The target was a zinc finger DksA/TraR C4-type domain-containing protein from Micrococcales, with the sequence: MVPPEVRAALDALRRQTLERVQDLERDRSRIVDASRSSNADDEHDPEGQTIAWDREQTAALLRDARARLAEIDVASARLDGGWDGSCEVCGGPIPPGRLLARPTTARCVGCA

The starting binder was a 123-residue nanobody (VHH): DVQLVESGGGLVQPGGSLRLSCAASGFTSSLNSMGWFRQAPGKEREFIGGIIISVGSTYYAVSVKGRFTISRDNSKNTLYLQMNSLRPEDTAVYYCAAVRFDGRNSPERIYYWGQGTLVTVSS

Structure prediction before any mutation:
Amino acid sequence: MVPPEVRAALDALRRQTLERVQDLERDRSRIVDASRSSNADDEHDPEGQTIAWDREQTAALLRDARARLAEIDVASARLDGGWDGSCEVCGGPIPPGRLLARPTTARCVGCA
Amino acid sequence: DVQLVESGGGLVQPGGSLRLSCAASGFTSSLNSMGWFRQAPGKEREFIGGIIISVGSTYYAVSVKGRFTISRDNSKNTLYLQMNSLRPEDTAVYYCAAVRFDGRNSPERIYYWGQGTLVTVSS
């Protein structure tokens, strides 16, 4: 059985993840602006030397955050469809404690 | 603070392989990413690739994609760089790096660097 708190947890995760995406998008804009301001001398200090890393790290974080939103939306749609908390691989019940700890999962520990 | 120690550098023939290690110690629990850089003589330090610690996602510079693989042993706080199909232009000092930032509206990144390990690719 899916505890009613799972929906609330998904909603909170979605809000937090959207906020994180917005923060990362602002960070990306800041990195773009810093890249335009850079010159050879600035590129020899630790912050200048890491602009490429900052850009790629932020891109990776954005990809991960957006993938997380998709997982949350899939899990929410599963609940909307009346999912009973059965593992998608074996069909056995997923323990309520696992669903509360990992609200986006559709697999029991054995099939994860 | 955080200390990073690279190892595994050495002399290798073109076409060969080498695996670098980076042991992280100190206050490592809040690191966001670790990554690798290299610096050839007379050149600027070049980003190679990194890993997002929380999820394990890896990302690479175009120059090395497909030849180099980054992995991490979470239990040992050790970052690896597997380098395959090595070429003379891969000769450089390779640096491990880590970054911490709070992720709020004004994320200031704090970088930690290792001392480097020399890789020489030569006949």

The site was largely helical and centred on target W53, which lay against binder F37, F47, Y59, A97, V99 and Y111. On one side, the binder's CDR2 loop met target A60, L61 and D64; on the other, CDR3 reached target T50 and the acidic D27 and D54. Residues are numbered sequentially along each chain, not by an antibody scheme.

All structures were computed, so every effect on binding is a prediction rather than a measurement. Each candidate was built from, and compared with, the best design so far, called the parent.

The first candidate carried two CDR3 substitutions, P107R and R109Q. Binder P107 had no stable contact, whereas R109 formed salt bridges with target D27 and D54 and hydrogen bonds with Q57 and T58. The candidate ranked about level with the parent and was not adopted. Q109 made only a hydrogen bond to target D54, R107 found no consistent partner, and binder S33, Y111 and W113 also lost contacts. The contacts did not explain why these losses cost so little.

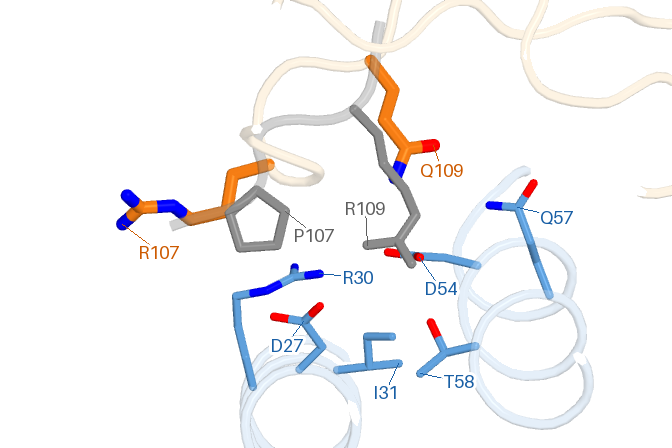
P107R and R109Q with target D27, R30, I31, D54, Q57 and T58; old side chains are gray, new ones orange and target residues blue. Here and below, any dashes link polar atoms that lie close in one sampled model; the discussion ignores those that don't recur across predictions.

R104K exchanged one positive side chain for another in CDR3, where the arginine only grazed target D23. Predicted binding was essentially unchanged, and the parent was kept. The lysine made no lasting contact, suggesting that this peripheral position contributed little with either residue.

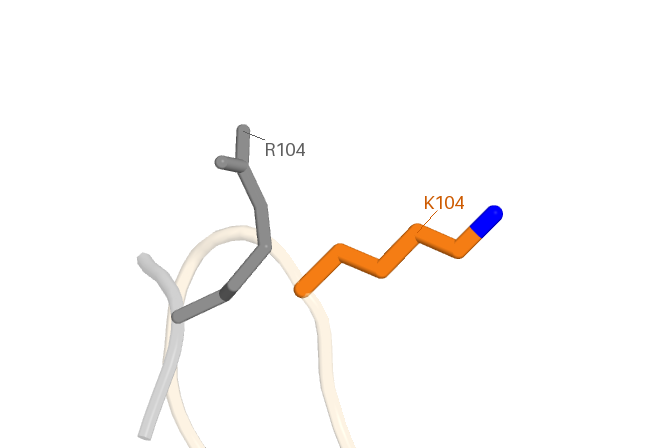
R104K, with the old binder laid onto the new pose and no target residue near enough to draw.

Y59W in CDR2 was paired with S106D in CDR3. Binder Y59 hydrogen-bonded to target W53 and lay against W53, E56, Q57 and A60, while S106 just brushed target R30. The pair was predicted to bind far worse, and no reliable bound arrangement emerged. The larger tryptophan may not have fitted the tyrosine's space, although a new negative charge near an acidic surface could also have contributed.

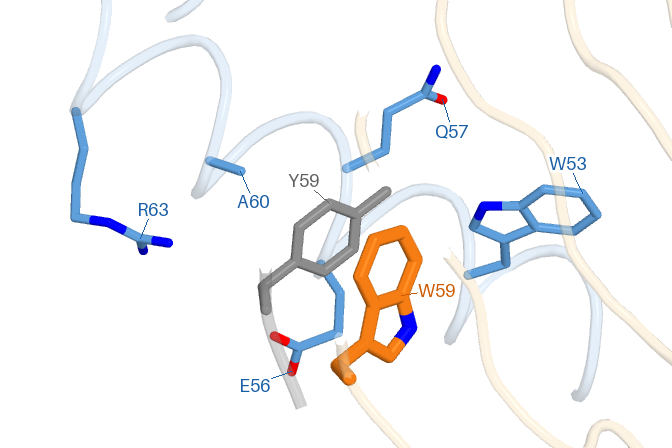
Y59W with target W53, E56, Q57, A60 and R63.

Y111A removed a CDR3 aromatic ring that rested on target T50 and W53, along with a hydrogen bond to target D54. This substitution was expected to hurt binding. The complex could not be modelled with confidence, probably because alanine could neither cover that surface nor offer the aspartate a polar partner.

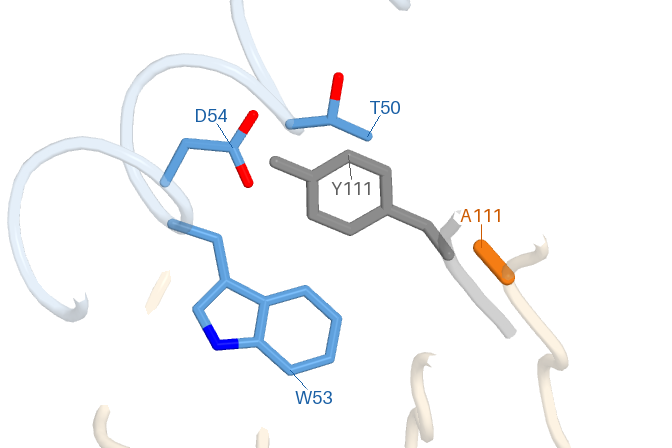
Y111A with target T50, W53 and D54.

The next candidate replaced the same tyrosine through Y111D and added S33T in CDR1, where the serine lay against target Q57. It ranked far worse and had no dependable pose. An aspartate at binder position 111 would plausibly repel target D54 as well as give up the ring's packing, but its effect could not be separated from that of the branched threonine.

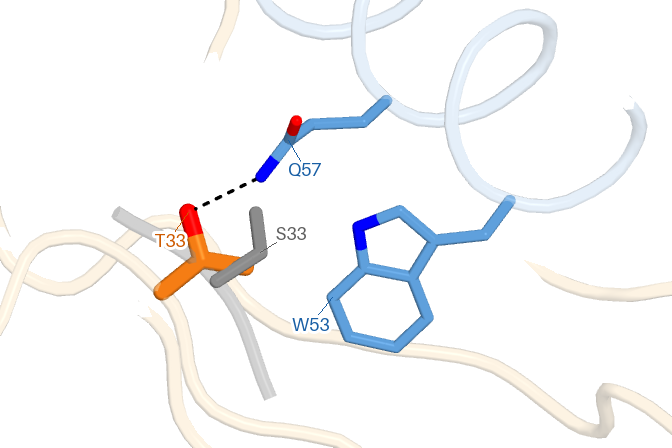
S33T with target W53 and Q57.

P107Y and Y111R were then combined in CDR3, replacing the proline that lacked a stable contact and the tyrosine that met target T50, W53 and D54. The candidate was predicted to bind better and became the parent. Y107 hydrogen-bonded to target R20 and lay across D23, L24 and D27. R111 stayed against target T50 and formed a salt bridge with D54. The gain could have come from the wider footprint, from a long positive side chain facing an acid, or from both.

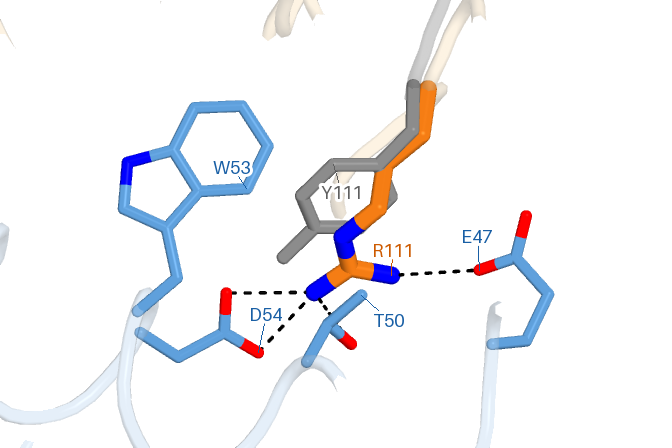
Y111R with target E47, T50, W53 and D54.

On this parent, S33L enlarged a residue in light contact with target W53 and Q57, and I52A shortened a CDR2 residue that rested on target A60 and L61. Together they were expected to hurt binding greatly. The binder could not be placed reliably. Alanine probably left the hydrophobic patch uncovered, and leucine may have crowded the centre of the site.

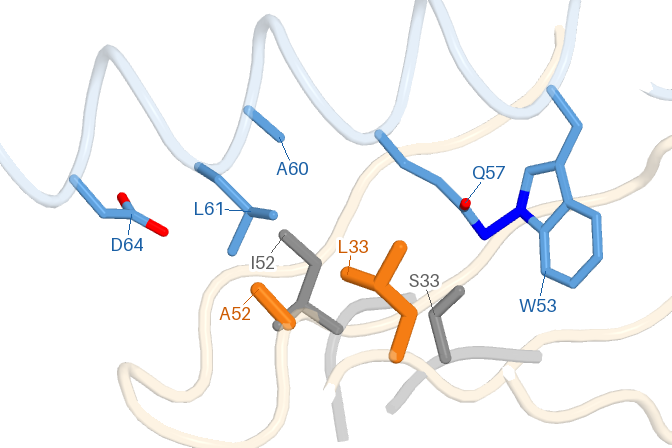
I52A and S33L with target W53, Q57, A60, L61 and D64.

S33N changed only the serine that skimmed target W53 and Q57. It ranked worse than the parent. The asparagine did settle against target Q57, so the contacts alone did not account for the decline. One possibility is that the larger polar group was partly buried without gaining a hydrogen bond to the target in return.

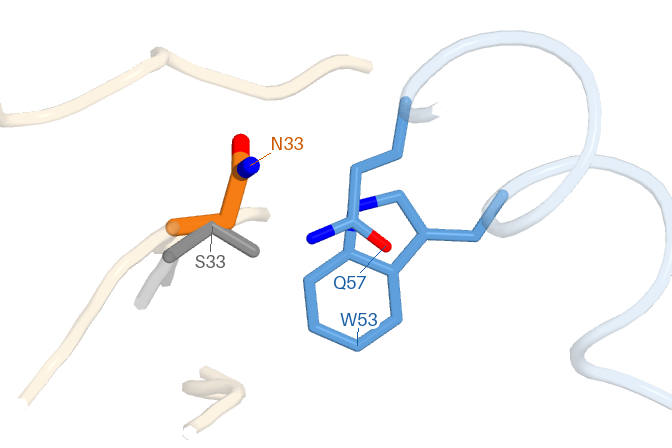
S33N with target W53 and Q57.

G35V added a side chain to a CDR1 glycine that scarcely reached target W53. It came with R111N, which replaced the arginine lying on target T50 and paired with D54. This candidate was predicted to bind far worse and yielded no trustworthy pose. A short, neutral asparagine could not preserve the salt bridge, a likely cost in view of Y111A, but the pair did not reveal what the valine did by itself.

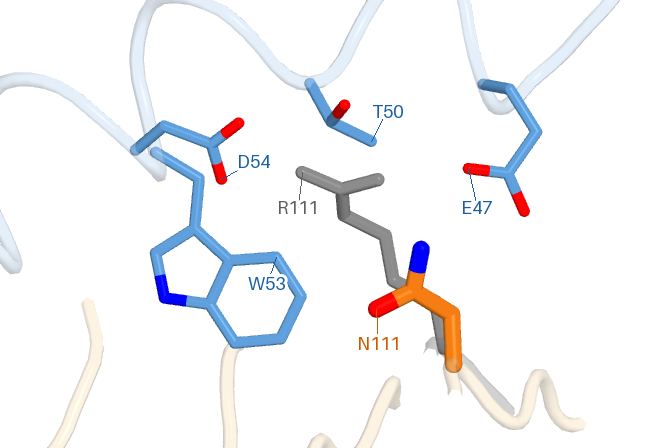
R111N, with the variant laid onto the earlier design's pose, beside target E47, T50, W53 and D54.

S33D and I52D introduced acids in place of the serine near target W53 and Q57 and the isoleucine on target A60 and L61. The pair ranked worse. Binder D33 lay against target Q57 and hydrogen-bonded to it, while binder D52 lost the hydrophobic contacts and sat close to target D64. Lost packing and repulsion between like charges probably outweighed any benefit from the new bond.

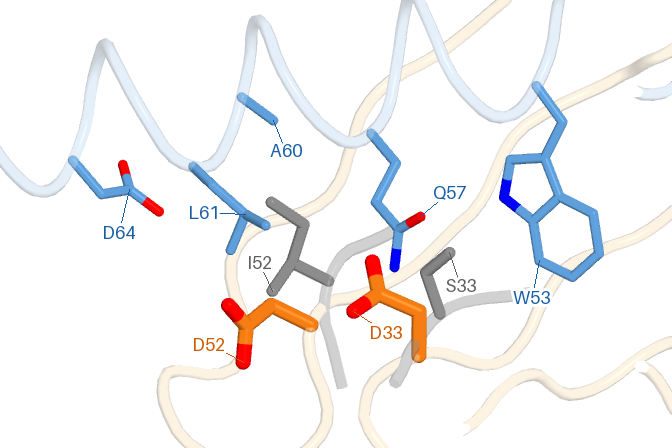
I52D and S33D with target W53, Q57, A60, L61 and D64.

R109K and R111N altered both arginines paired with target D54. The first also engaged target D27, Q57 and T58, and the second touched T50. The substitutions were expected to hurt binding severely, and the bound arrangement was uncertain. Lysine kept the charge but lacked arginine's broad hydrogen-bonding group. Because an earlier candidate had tolerated glutamine at position 109, R111N seemed the likelier cause, though it was never tested alone.

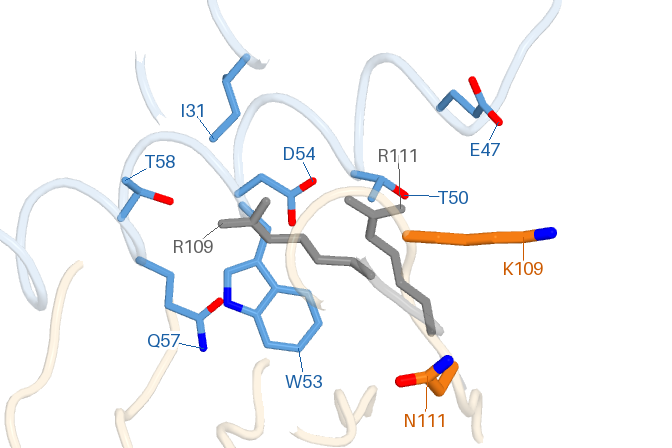
R109K and R111N with target I31, E47, T50, W53, D54, Q57 and T58.

S33N, at the serine beside target W53 and Q57, was next combined with Y59G, which removed the tyrosine spanning target W53, E56, Q57 and A60. The candidate ranked far worse, with no credible placement on the target. The decline exceeded that of S33N alone, which suggested that losing the tyrosine's ring and hydrogen bond carried a cost of its own.

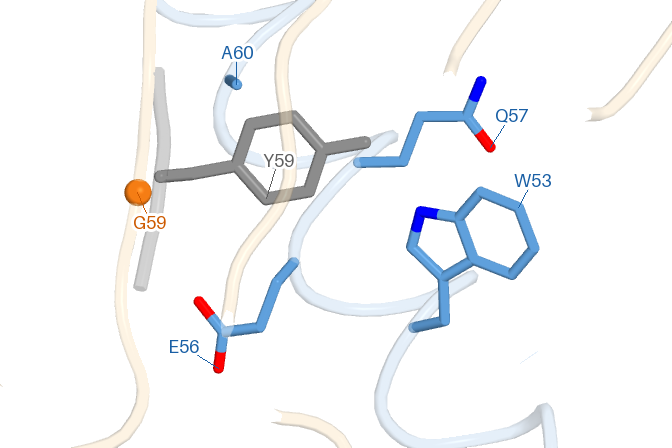
Y59G, with the variant laid onto the earlier design's pose, beside target W53, E56, Q57 and A60.

I52M and Y59M put flexible methionines in place of the isoleucine on target A60 and L61 and the tyrosine bonded to target W53. This candidate was predicted to bind worse. M52 touched target Q57 and L61, but M59 reached only E56. Binder F47 lost its contacts with target A52 and E56, and binder S57 lost its hydrogen bond to target D64. New contacts from binder V55, Y107 and R109 apparently did not compensate, suggesting that side-chain shape mattered here as well as hydrophobicity.

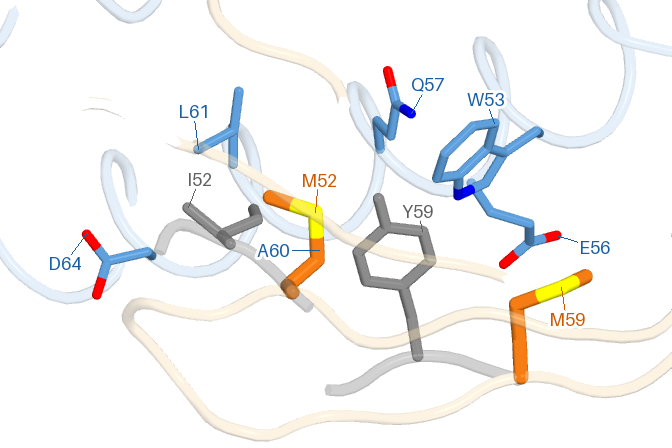
Y59M and I52M with target W53, E56, Q57, A60, L61 and D64.

V55S replaced a CDR2 valine that made only glancing contact with target D64. The substitution was expected to help and was carried forward in the new parent. The serine formed a hydrogen bond with D64. A small hydroxyl group probably suited this carboxylate better than valine's methyl groups, which offered it no polar partner.

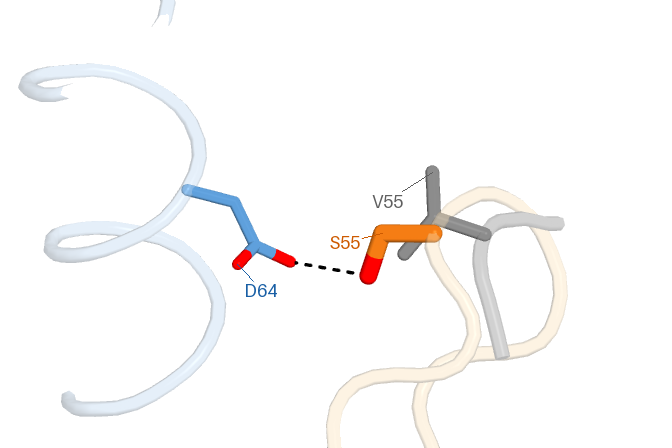
V55S with target D64.

I52W enlarged the isoleucine on target A60 and L61, and A98V enlarged a CDR3 alanine in marginal contact with target W53. The candidate ranked far worse and could not be positioned with confidence. Excess bulk at either position was a plausible cause. Every replacement of binder I52 had accompanied a decline, although always alongside another substitution.

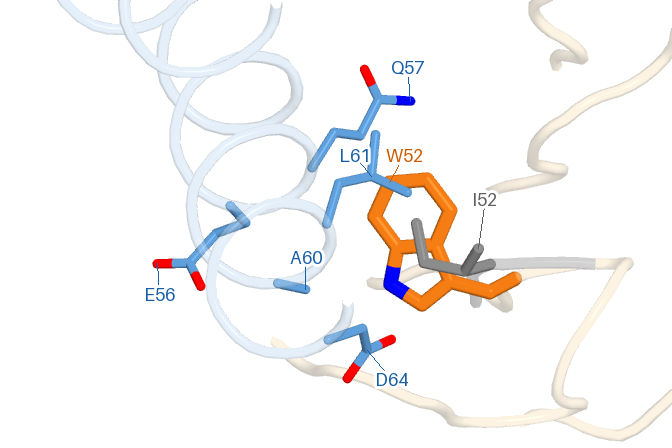
I52W with target E56, Q57, A60, L61 and D64.

S55H changed the serine bonded to target D64, while F101Y added a hydroxyl to a CDR3 ring lying on target Q57 and L61. The pair was predicted to bind worse. H55 kept a hydrogen bond to D64 and also rested against it, and Y101 hydrogen-bonded to Q57 but lost the phenylalanine's packing. Elsewhere, binder Y107 lost contact with target D23 and L24, and binder R109 lost its salt bridge to target D27. A shift in CDR3 may have cost more than the new contacts returned.

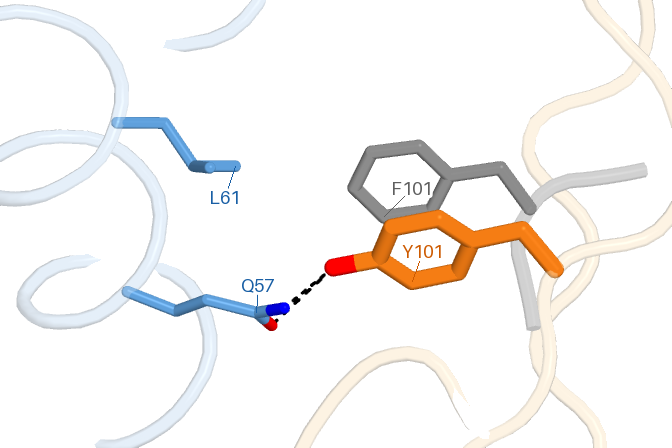
F101Y with target Q57 and L61.

M34L exchanged hydrophobic residues at a CDR1 position that hardly met target W53. It ranked about the same, so the parent was retained. The leucine was similarly marginal, and neighbouring binder S33 traded its packing against target Q57 for a hydrogen bond. Position 34 appeared to have little direct role at the interface.

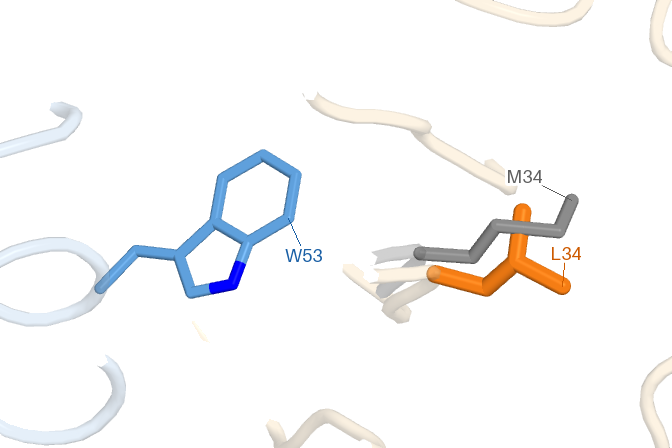
M34L with target W53.

G35V, at the glycine just within reach of target W53, was then paired with D102R, at a CDR3 aspartate with no persistent contact. The candidate was predicted to bind better and became the parent. V35 packed against target W53, as binder R111 and W113 now did too, while binder S33 lost its packing on target Q57. Valine probably filled a gap beside the tryptophan. R102 found no stable partner, but its charge may have suited the acidic site, so neither substitution could take sole credit. The result also pointed to R111N as the liability in the earlier G35V candidate.

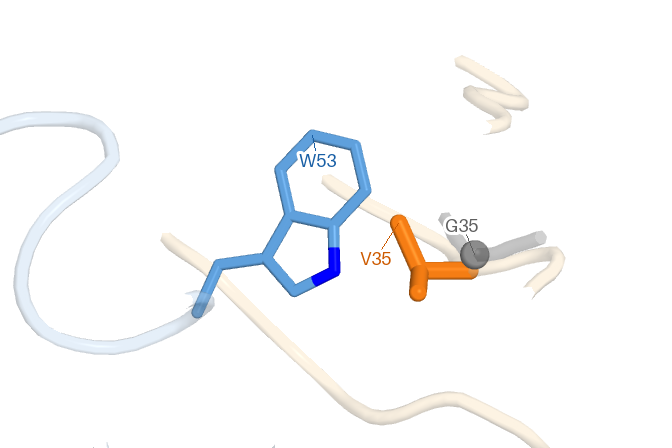
G35V with target W53.

V35I lengthened the valine lying against target W53 by one carbon. It was expected to hurt binding greatly, and no convincing complex was obtained. So large an effect from so small an addition suggested that the space beside the tryptophan had room for valine and little more.

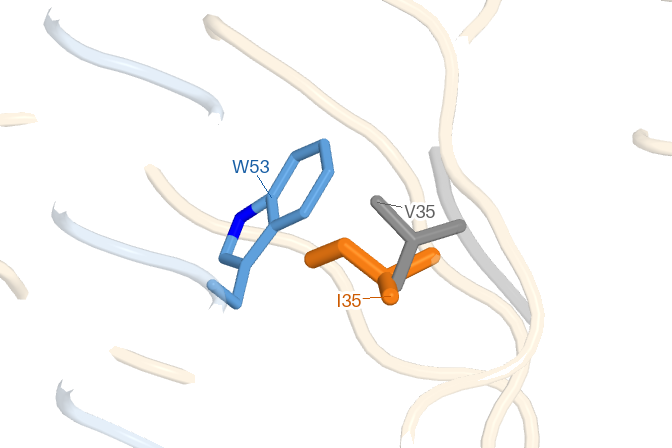
V35I with target W53.

The best design overall carried G35V, V55S, D102R, P107Y and Y111R. It ranked far better than the start, and its interface was predicted with moderate confidence. Its sequence was: DVQLVESGGGLVQPGGSLRLSCAASGFTSSLNSMVWFRQAPGKEREFIGGIIISSGSTYYAVSVKGRFTISRDNSKNTLYLQMNSLRPEDTAVYYCAAVRFRGRNSYERIRYWGQGTLVTVSS

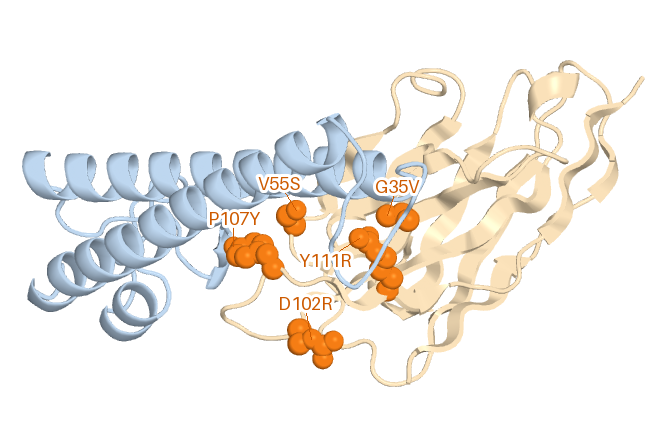
The whole final complex, with the target pale blue, the binder pale orange and side chains that differ from the start as orange spheres.

Taken together, the predictions favored a closely fitted, mostly hydrophobic enclosure for target W53, formed by binder V35, F37, F47, Y59, A97, V99, R111 and W113. Tyrosine suited position 59, where it supplied both a flat ring and a hydrogen bond, and valine appeared to mark the size limit at position 35. Further along the helix, binder I52 covered target A60 and L61, with binder F101 also on L61.

Around this core, the predictions favored positive charges and hydrogen-bond donors facing the target's acids. Binder R109 and R111 paired with target D54, and R109 also with D27, although position 109 seemed the more tolerant. Small hydroxyl side chains at binder positions 55 and 57 met target D64, and a tyrosine at 107 extended the interface onto target D23, L24 and D27. The predictions disfavored isoleucine at binder position 35, short side chains at 111 and larger replacements for S33. On the evidence of paired substitutions, they also disfavored replacing binder I52 or Y59, or placing an acid beside target D54 or D64.